# Antibody Fv design against a DUF5659 domain-containing protein

Target, a DUF5659 domain-containing protein from Desulfosarcina alkanivorans: MSVQSQRLETTDIYKSAVFLCNGGRLAGVRFKERKRGIVSFLIEGDGILQVDLDYRNGSAQVNALQLRHTLNHLRDVLFTRLREQGERKHGNRTGGHRSGQAY

Starting Fv, numbered sequentially along each chain: VH: QVQLLESGGKLVKPGGSLRLSCAASGFTISSSSMIWIRQAPGKGLEWISYISKSGDYIIYADSLMGRFTISRDNAKNSLYLQMNSLRTEDTAVYYCAREHVGKDKDTGQLKYDVHWGQGTLVTVSS VL: DIVMTQSPLSLPVTPGEPASISCRSSQSLLFQFGMQLLEWYLQKPGQSPQLLIYLASNRASGVPDRFSGSGSGTDFTLKISRVEAEDAGVYYCMQDLDHPPTFGGGTKVEIK

Predicted structure:
Amino acid sequence: MSVQSQRLETTDIYKSAVFLCNGGRLAGVRFKERKRGIVSFLIEGDGILQVDLDYRNGSAQVNALQLRHTLNHLRDVLFTRLREQGERKHGNRTGGHRSGQAY
Amino acid sequence: QVQLLESGGKLVKPGGSLRLSCAASGFTISSSSMIWIRQAPGKGLEWISYISKSGDYIIYADSLMGRFTISRDNAKNSLYLQMNSLRTEDTAVYYCAREHVGKDKDTGQLKYDVHWGQGTLVTVSS
Amino acid sequence: DIVMTQSPLSLPVTPGEPASISCRSSQSLLFQFGMQLLEWYLQKPGQSPQLLIYLASNRASGVPDRFSGSGSGTDFTLKISRVEAEDAGVYYCMQDLDHPPTFGGGTKVEIK
Repeated sequence: MSVQSQRLETTDIYKSAVFLCNGGRLAGVRFKERKRGIVSFLIEGDGILQVDLDYRNGSAQVNALQLRHTLNHLRDVLFTRLREQGERKHGNRTGGHRSGQAY
Repeated sequence: QVQLLESGGKLVKPGGSLRLSCAASGFTISSSSMIWIRQAPGKGLEWISYISKSGDYIIYADSLMGRFTISRDNAKNSLYLQMNSLRTEDTAVYYCAREHVGKDKDTGQLKYDVHWGQGTLVTVSS
Repeated sequence: DIVMTQSPLSLPVTPGEPASISCRSSQSLLFQFGMQLLEWYLQKPGQSPQLLIYLASNRASGVPDRFSGSGSGTDFTLKISRVEAEDAGVYYCMQDLDHPPTFGGGTKVEIK
């Protein structure tokens, strides 16, 4: 299997945490619908397809304490982004509401 | 120690304009999201406006759309509220506030604080 | 806008006794991962408001443990286990699920 940096988007915090425990990196958070609490995590890393397969097959391995800390970290990142409301615009509609832009 | 000091509140006539200032000390204003909140005499709190840490996201209360403008000057470490077309119902004490999210160095737990200024009184009256 | 309704409007309390304040929202305040986007503030007489509770149940820095927040969805409660004289003031709940954030009408706690 060729090793290639890939980018996956998921709304599943547990899957996100498993990716992060297995060498993935958090590339960002996207607000799809803030009012409904729909947020996705953007994950990058080498071998993410293999980790996804292992997860779906029930063979993914994580340290339990590491998983707990990673889940808490993801929650904290999300809370921080909600308070900053500085989600980057990517040319498509974001989940945030904008009114008057500051320079 | 974090401090916020509002100024510029005074008596103005309906239809007039006024700019409020909020001087920040003890932190760099561009490191935090900033908020204006007001309180009419004897009434509750009303959220007015917000500017994100980056400055890219600004919110106004719907009832104020088009009349008020939030801005900041990072070089002066100050937040501003430009108020135009003032009405008697805009009479209130105006507060600026700072949101800060971090982690407790000792416990690693999420730390969230909101620091308020002392307020400045705006009176809109004939 | 999300409407926030507090009860009671006024709450006389004897020092040392418990107090309980209710806040209801017109919409669920539940966000992902169990986060309830509700805050409690106290405004003591002649002072600016101060944050007491965030995410429905987390105490802000320096807030005594006699203050506790609970609830989920649309129904939230702030409890003071043993009221002290310094707890007098107006308590506000606030939602930050939907913009603009909105406050409840306030509950005035008076020490008798």

All structures and binding changes here are computed predictions, not laboratory observations.

## The heavy-chain edge and the light-chain loops

Round 1 combines H:p.Ile58Val and L:p.Leu55Trp (H: and L: mark the binder's heavy and light chains; target residues have no prefix). H:Ile58 grazes Ser99, and L:Leu55 rests against Phe79. The variant is predicted to bind less strongly than the starting design, which is kept. It has no reliable pose; tryptophan may crowd Phe79, but neither mutation is tested alone.

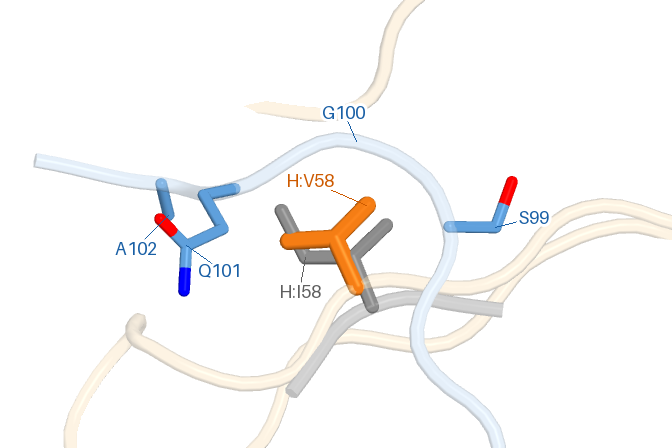
H:p.Ile58Val near Ser99 and Gly100, overlaid on the earlier pose, with the old side chain gray, the new one orange and target residues blue. Dashes in these pictures mark polar contacts in a single prediction; only those that persist from model to model count as bonds in the text.

Round 2 tries L:p.Phe33Thr, L:p.Tyr54Pro and L:p.Leu97Val. L:Phe33 sits against Ile13, Phe41 and Leu78, framework L:Tyr54 brushes Phe79, and L:Leu97 skims Arg34 and Lys35. With these in the binder, predicted affinity falls, so they are dropped. The pose is uncertain, but threonine would plausibly underfill that hydrophobic patch, and proline could distort the framework.

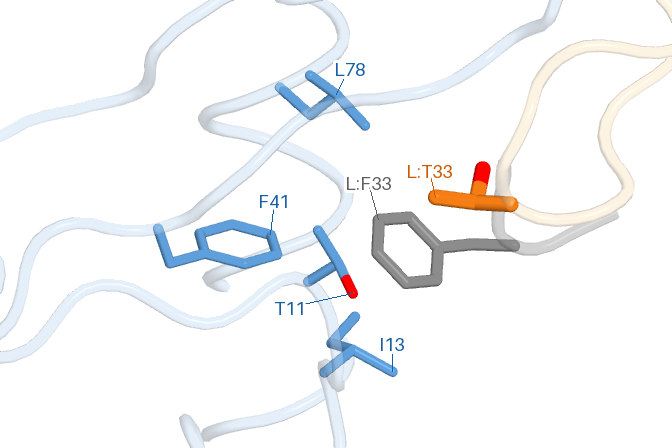
L:p.Phe33Thr near Ile13, Phe41 and Leu78, overlaid on the earlier pose.

Round 3 makes H:p.Gly55Ser at a CDR-H2 position with no lasting target contact. It is predicted to impair binding and is discarded. No dependable pose emerges, and contacts offer no explanation; the loop may need glycine's backbone freedom.

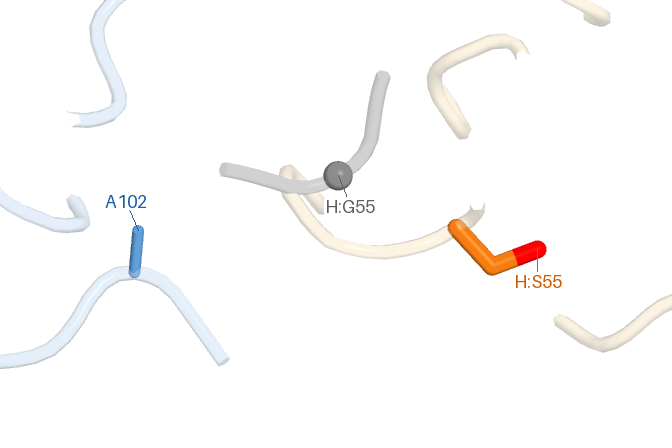
H:p.Gly55Ser, shown with Ala102.

Round 4 makes L:p.Leu97Tyr, replacing the CDR-L3 leucine that skims Arg34 and Lys35. In the model, it appears to boost binding, and this becomes the best design so far. The tyrosine itself only grazes Arg36, but the pose shifts. H:Ser52 meets Gln85 and H:Lys53 forms a backbone hydrogen bond with Glu84, while H:Tyr57 loses its packing against Gln85 and H:Lys103 its salt bridge to Asp76. The benefit may come from this reseating.

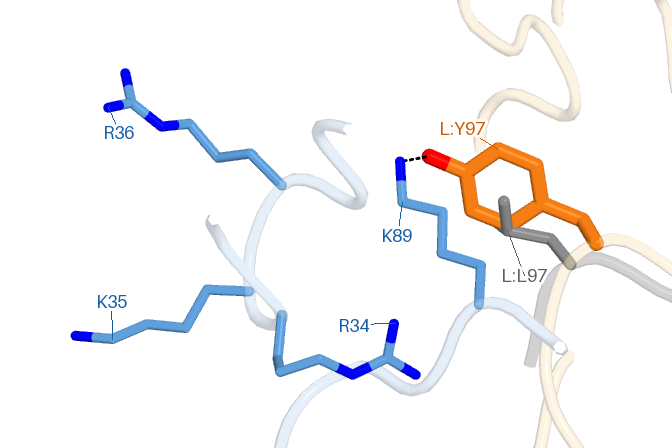
L:p.Leu97Tyr beside Arg34, Lys35 and Arg36.

## Around Leu78, Phe79 and Leu82

Round 5 combines H:p.Ile58Thr, L:p.Leu37Thr and L:p.Tyr54Pro. H:Ile58 now lightly contacts Gly96, His97 and Arg98, L:Leu37 lies against Leu82, and L:Tyr54 against Phe79. The variant is expected to bind much less strongly and is set aside. It cannot be placed reliably, though losing nonpolar cover on the target helix or straining the framework with proline could each contribute.

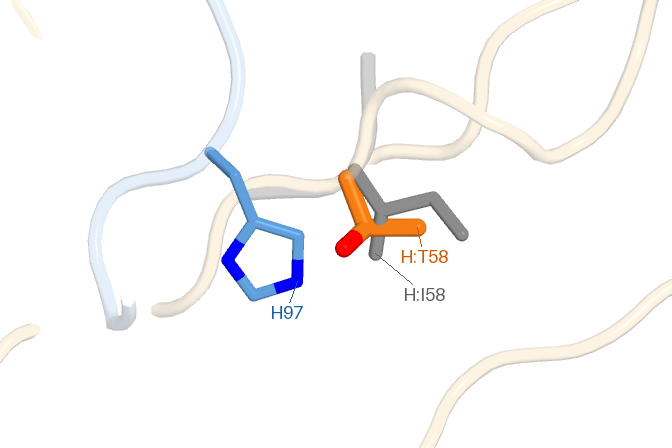
H:p.Ile58Thr near His97, overlaid on the earlier pose.

Round 6 introduces L:p.Phe31Tyr, L:p.Gln32Pro and L:p.Asp96Ala. L:Phe31 contacts Gly37, Val39, Leu78 and Leu82. L:Gln32 touches Ile38 and Val39 and hydrogen-bonds to the Val39 backbone. L:Asp96 lies against Arg83 and forms salt bridges with it and Arg88. Together the mutations raise predicted affinity sharply, and all are carried forward.

L:Tyr31 keeps the ring's contacts and adds a hydrogen bond to the Arg34 backbone. L:Pro32 settles against Val39 and Leu78, while L:Ala96 only brushes Arg83. As the pose shifts, L:Tyr97 bonds to the Gly37 backbone and the heavy-chain contacts gained in round 4 disappear. An added polar anchor and a stiffer CDR-L1 may outweigh the lost salt bridges, but the credit belongs to the set.

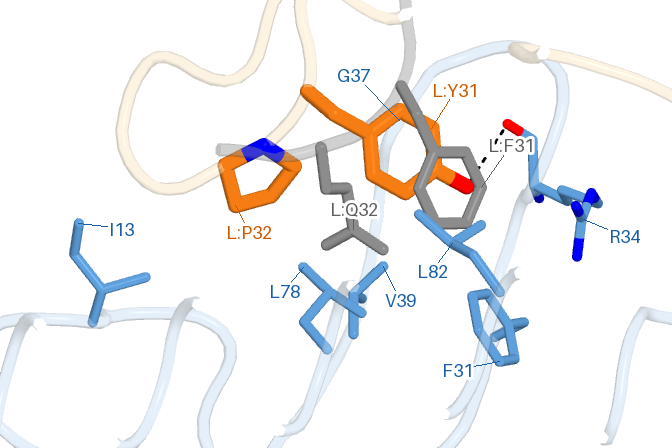
L:p.Phe31Tyr and L:p.Gln32Pro among Arg34, Gly37, Val39, Leu78 and Leu82.

Round 7 pairs H:p.Tyr57Lys with L:p.Leu55Lys. H:Tyr57 lies along Gln85, Gly86 and Arg88, and L:Leu55 against Phe79. The pair severely impairs computed binding and is not kept. H:Lys57 hydrogen-bonds to Gln85, and L:Lys55 reaches Asp76 for a salt bridge while still touching Phe79. However, the pose moves: L:Pro32 trades Leu78 for Gly37, and L:Phe33 leaves Leu71 and Leu74. The new polar bonds seem not to repay the lost packing.

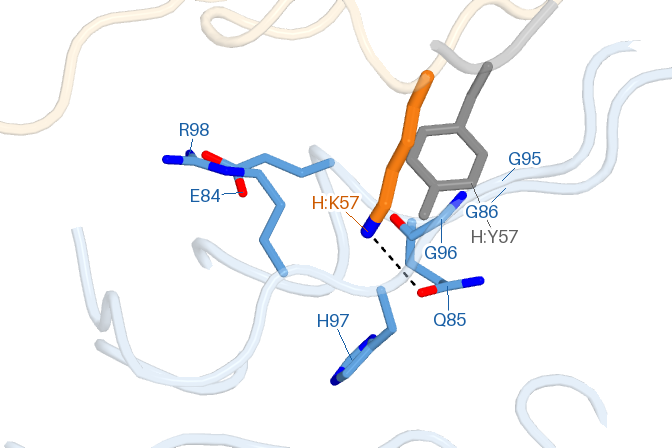
H:p.Tyr57Lys near Glu84, Gln85, Gly86 and Arg98.

## The Arg83 helix and its flanks

Round 8 combines H:p.Ser52Tyr and L:p.Pro101His. H:Ser52 just reaches Glu84, and L:Pro101 has no persistent target contact. The pair appears to boost binding in the model, giving a new best design so far. H:Tyr52 spreads across Arg83, Glu84, Gln85 and Gly86, while L:His101 grazes Arg83. In the shifted pose, L:Pro32 gains Gly37 and L:His99 lets go of Arg34. A broad ring covering the helix end is a plausible cause, though it is not isolated.

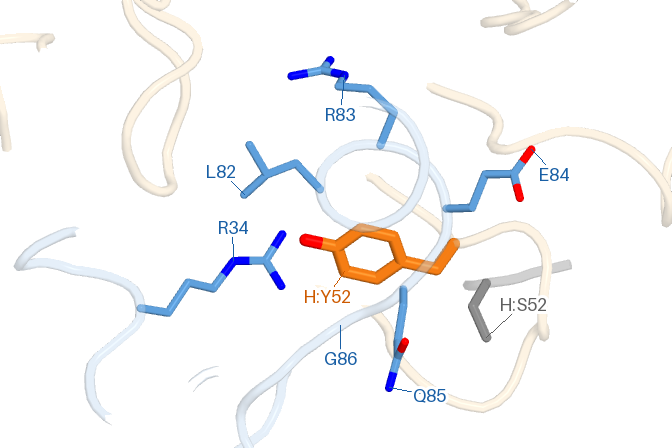
H:p.Ser52Tyr beside Arg83, Glu84, Gln85 and Gly86.

Round 9 tries H:p.Leu110Tyr, L:p.Pro32Ser and L:p.Leu55Phe. H:Leu110 contacts Asp76 and Phe79, L:Pro32 contacts Gly37 and Leu78, and L:Leu55 touches Phe79. The variant is predicted to bind far less strongly and is dropped. With no trustworthy pose, reasons are tentative: the larger rings may crowd Phe79, and serine may loosen CDR-L1.

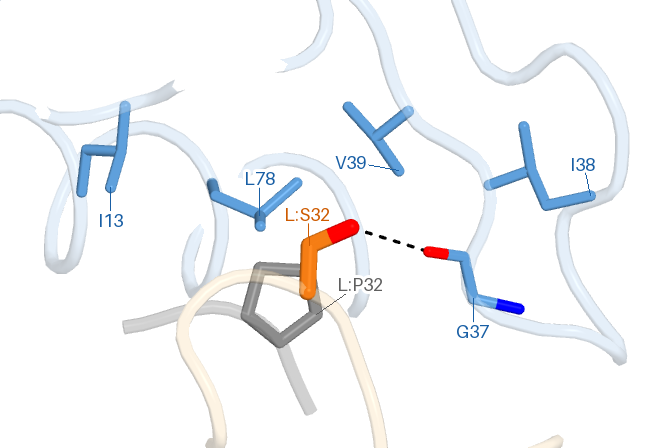
L:p.Pro32Ser near Gly37, Val39 and Leu78.

Round 10 makes only H:p.Val101Tyr, where the CDR-H3 valine nestles against Phe79, Thr80 and Arg83. When tyrosine goes in, predicted affinity falls, so valine stays. The ring touches the same residues, which leaves the loss unexplained by contacts. A compact side chain may simply fit this helix face better.

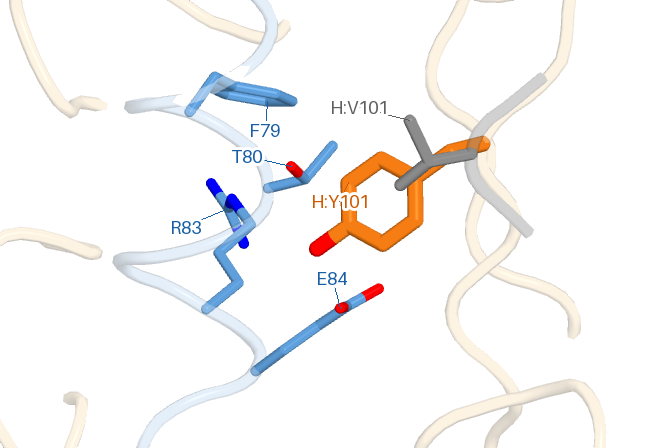
H:p.Val101Tyr beside Phe79, Thr80 and Arg83.

Round 11 combines H:p.Ser33His, H:p.Leu110Lys and L:p.Met35Tyr. H:Ser33 hydrogen-bonds to the Arg83 backbone, H:Leu110 contacts Asp76 and Phe79, and L:Met35 lies across Arg75, Leu78 and Phe79. The set is expected to impair binding greatly and is discarded. The model finds no convincing pose. Rigid rings may fit poorly where a small serine and a flexible methionine sit, and lysine brings charge next to Phe79.

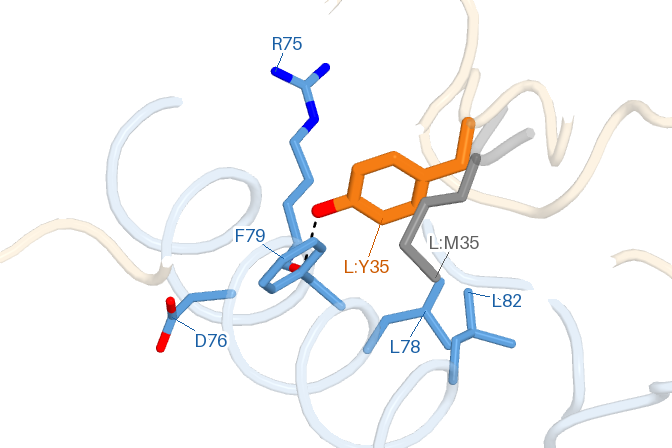
L:p.Met35Tyr near Arg75, Leu78 and Phe79.

## The Lys35 region and the Arg83 contacts

Round 12 makes H:p.Ser33Val, H:p.Tyr52Ser and L:p.Tyr97Arg. H:Ser33 bonds to the Arg83 backbone, H:Tyr52 covers Arg83 through Gly86, and L:Tyr97 now leans on Lys35 and bonds to its backbone. The combination appears neutral in the model, and the best design so far stands.

H:Val33 touches Glu84, H:Ser52 only grazes it, and L:Arg97 retains the Lys35 backbone bond. H:Tyr50 bonds to the Glu84 backbone, L:Leu37 meets Phe79, and the L:Ala96 backbone bonds to Arg83. The salt bridges from H:Glu99 to Arg83 and L:Asp98 to Lys35 are lost. These changes may cancel out, suggesting that neither tyrosine is indispensable.

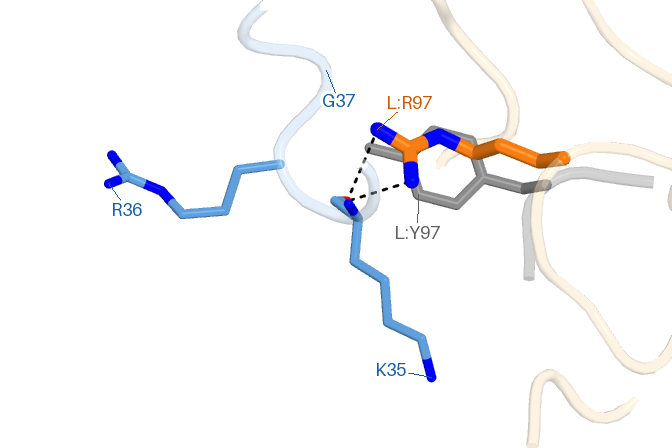
L:p.Tyr97Arg beside Lys35, Arg36 and Gly37.

Round 13 pairs H:p.Tyr112Glu with L:p.His101Arg. H:Tyr112 rests against Phe79 and Arg83 and hydrogen-bonds to the latter, which L:His101 brushes. The variant is predicted to bind less strongly and is not adopted. H:Glu112 forms a salt bridge with Arg83 but gives up the ring's packing, and L:Arg101 puts positive charge near that same arginine. Either could be costly. The pose also shifts, restoring the H:Lys103 bridge to Asp76 but breaking the H:Lys53 bridge to Glu84, among other exchanges.

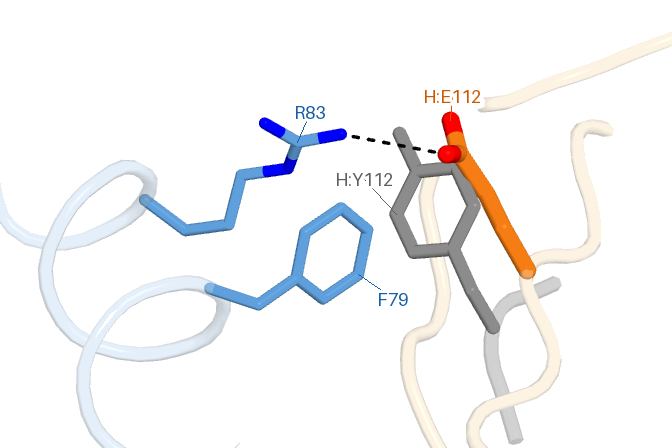
H:p.Tyr112Glu beside Phe79 and Arg83.

Round 14 combines L:p.Leu55Ile and L:p.Tyr97Gly, replacing the leucine against Phe79 and the tyrosine against Lys35. With both in the binder, predicted affinity falls steeply, and they are dropped. L:Ile55 still touches Phe79, while L:Gly97 trades the Lys35 contacts for a backbone bond to Arg34, and L:Tyr31 loses Leu78. Glycine may leave CDR-L3 too flexible, although isoleucine's branching could also matter.

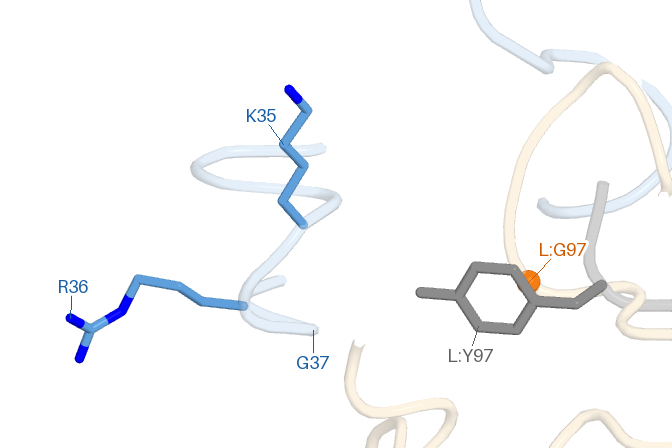
L:p.Tyr97Gly near Lys35, Arg36 and Gly37.

## What the target wants

The overall best design comes from round 8 and carries H:p.Ser52Tyr, L:p.Phe31Tyr, L:p.Gln32Pro, L:p.Asp96Ala, L:p.Leu97Tyr and L:p.Pro101His. It is predicted to bind far better than the start, with a confidently modelled interface.

Its sequence: VH: QVQLLESGGKLVKPGGSLRLSCAASGFTISSSSMIWIRQAPGKGLEWISYIYKSGDYIIYADSLMGRFTISRDNAKNSLYLQMNSLRTEDTAVYYCAREHVGKDKDTGQLKYDVHWGQGTLVTVSS VL: DIVMTQSPLSLPVTPGEPASISCRSSQSLLYPFGMQLLEWYLQKPGQSPQLLIYLASNRASGVPDRFSGSGSGTDFTLKISRVEAEDAGVYYCMQAYDHPHTFGGGTKVEIK

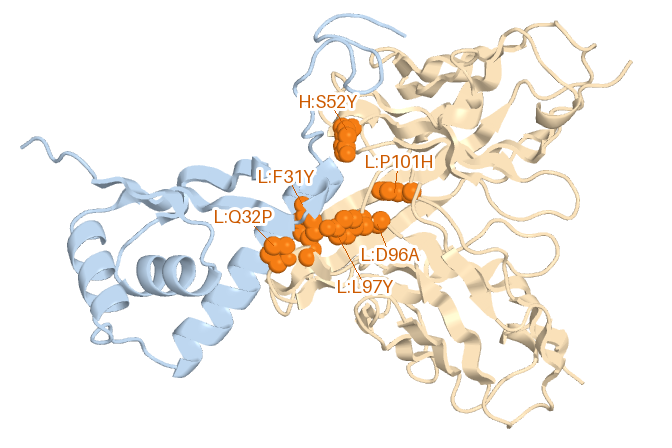
The whole final complex, with the target pale blue, the binder pale orange and side chains that differ from the start as orange spheres.

The predictions favor close nonpolar cover over Leu78, Phe79 and Leu82 and the neighboring Ile13, Val39 and Phe41. L:Tyr31, L:Pro32, L:Phe33, L:Met35 and L:Leu37 supply much of it. Around Phe79, they favor modest aliphatic side chains at H:Val101, H:Leu110 and L:Leu55, alongside the H:Tyr112 ring. Every variant replacing one of these fares worse in the model, though only the valine is tested alone.

Arg83 is the polar hub, with H:Glu99 pairing with its charge, H:Tyr112 hydrogen-bonding to it, and H:Ser33 and H:Tyr50 bonding to its backbone. At the flanks, H:Lys53 pairs with Glu84 and L:Asp98 with Lys35. The predictions also favor tyrosines that cover the helix end (H:Tyr52) or reach exposed backbone at Arg34 and Lys35 (L:Tyr31 and L:Tyr97), with some room for alternatives at H:52 and L:97.

They argue against trading packing for salt bridges, adding bulk beside Phe79, placing positive charge by Arg83, and replacing H:Gly55. Proline at L:54 and glycine at L:97 also warrant caution, though both appear only in combinations.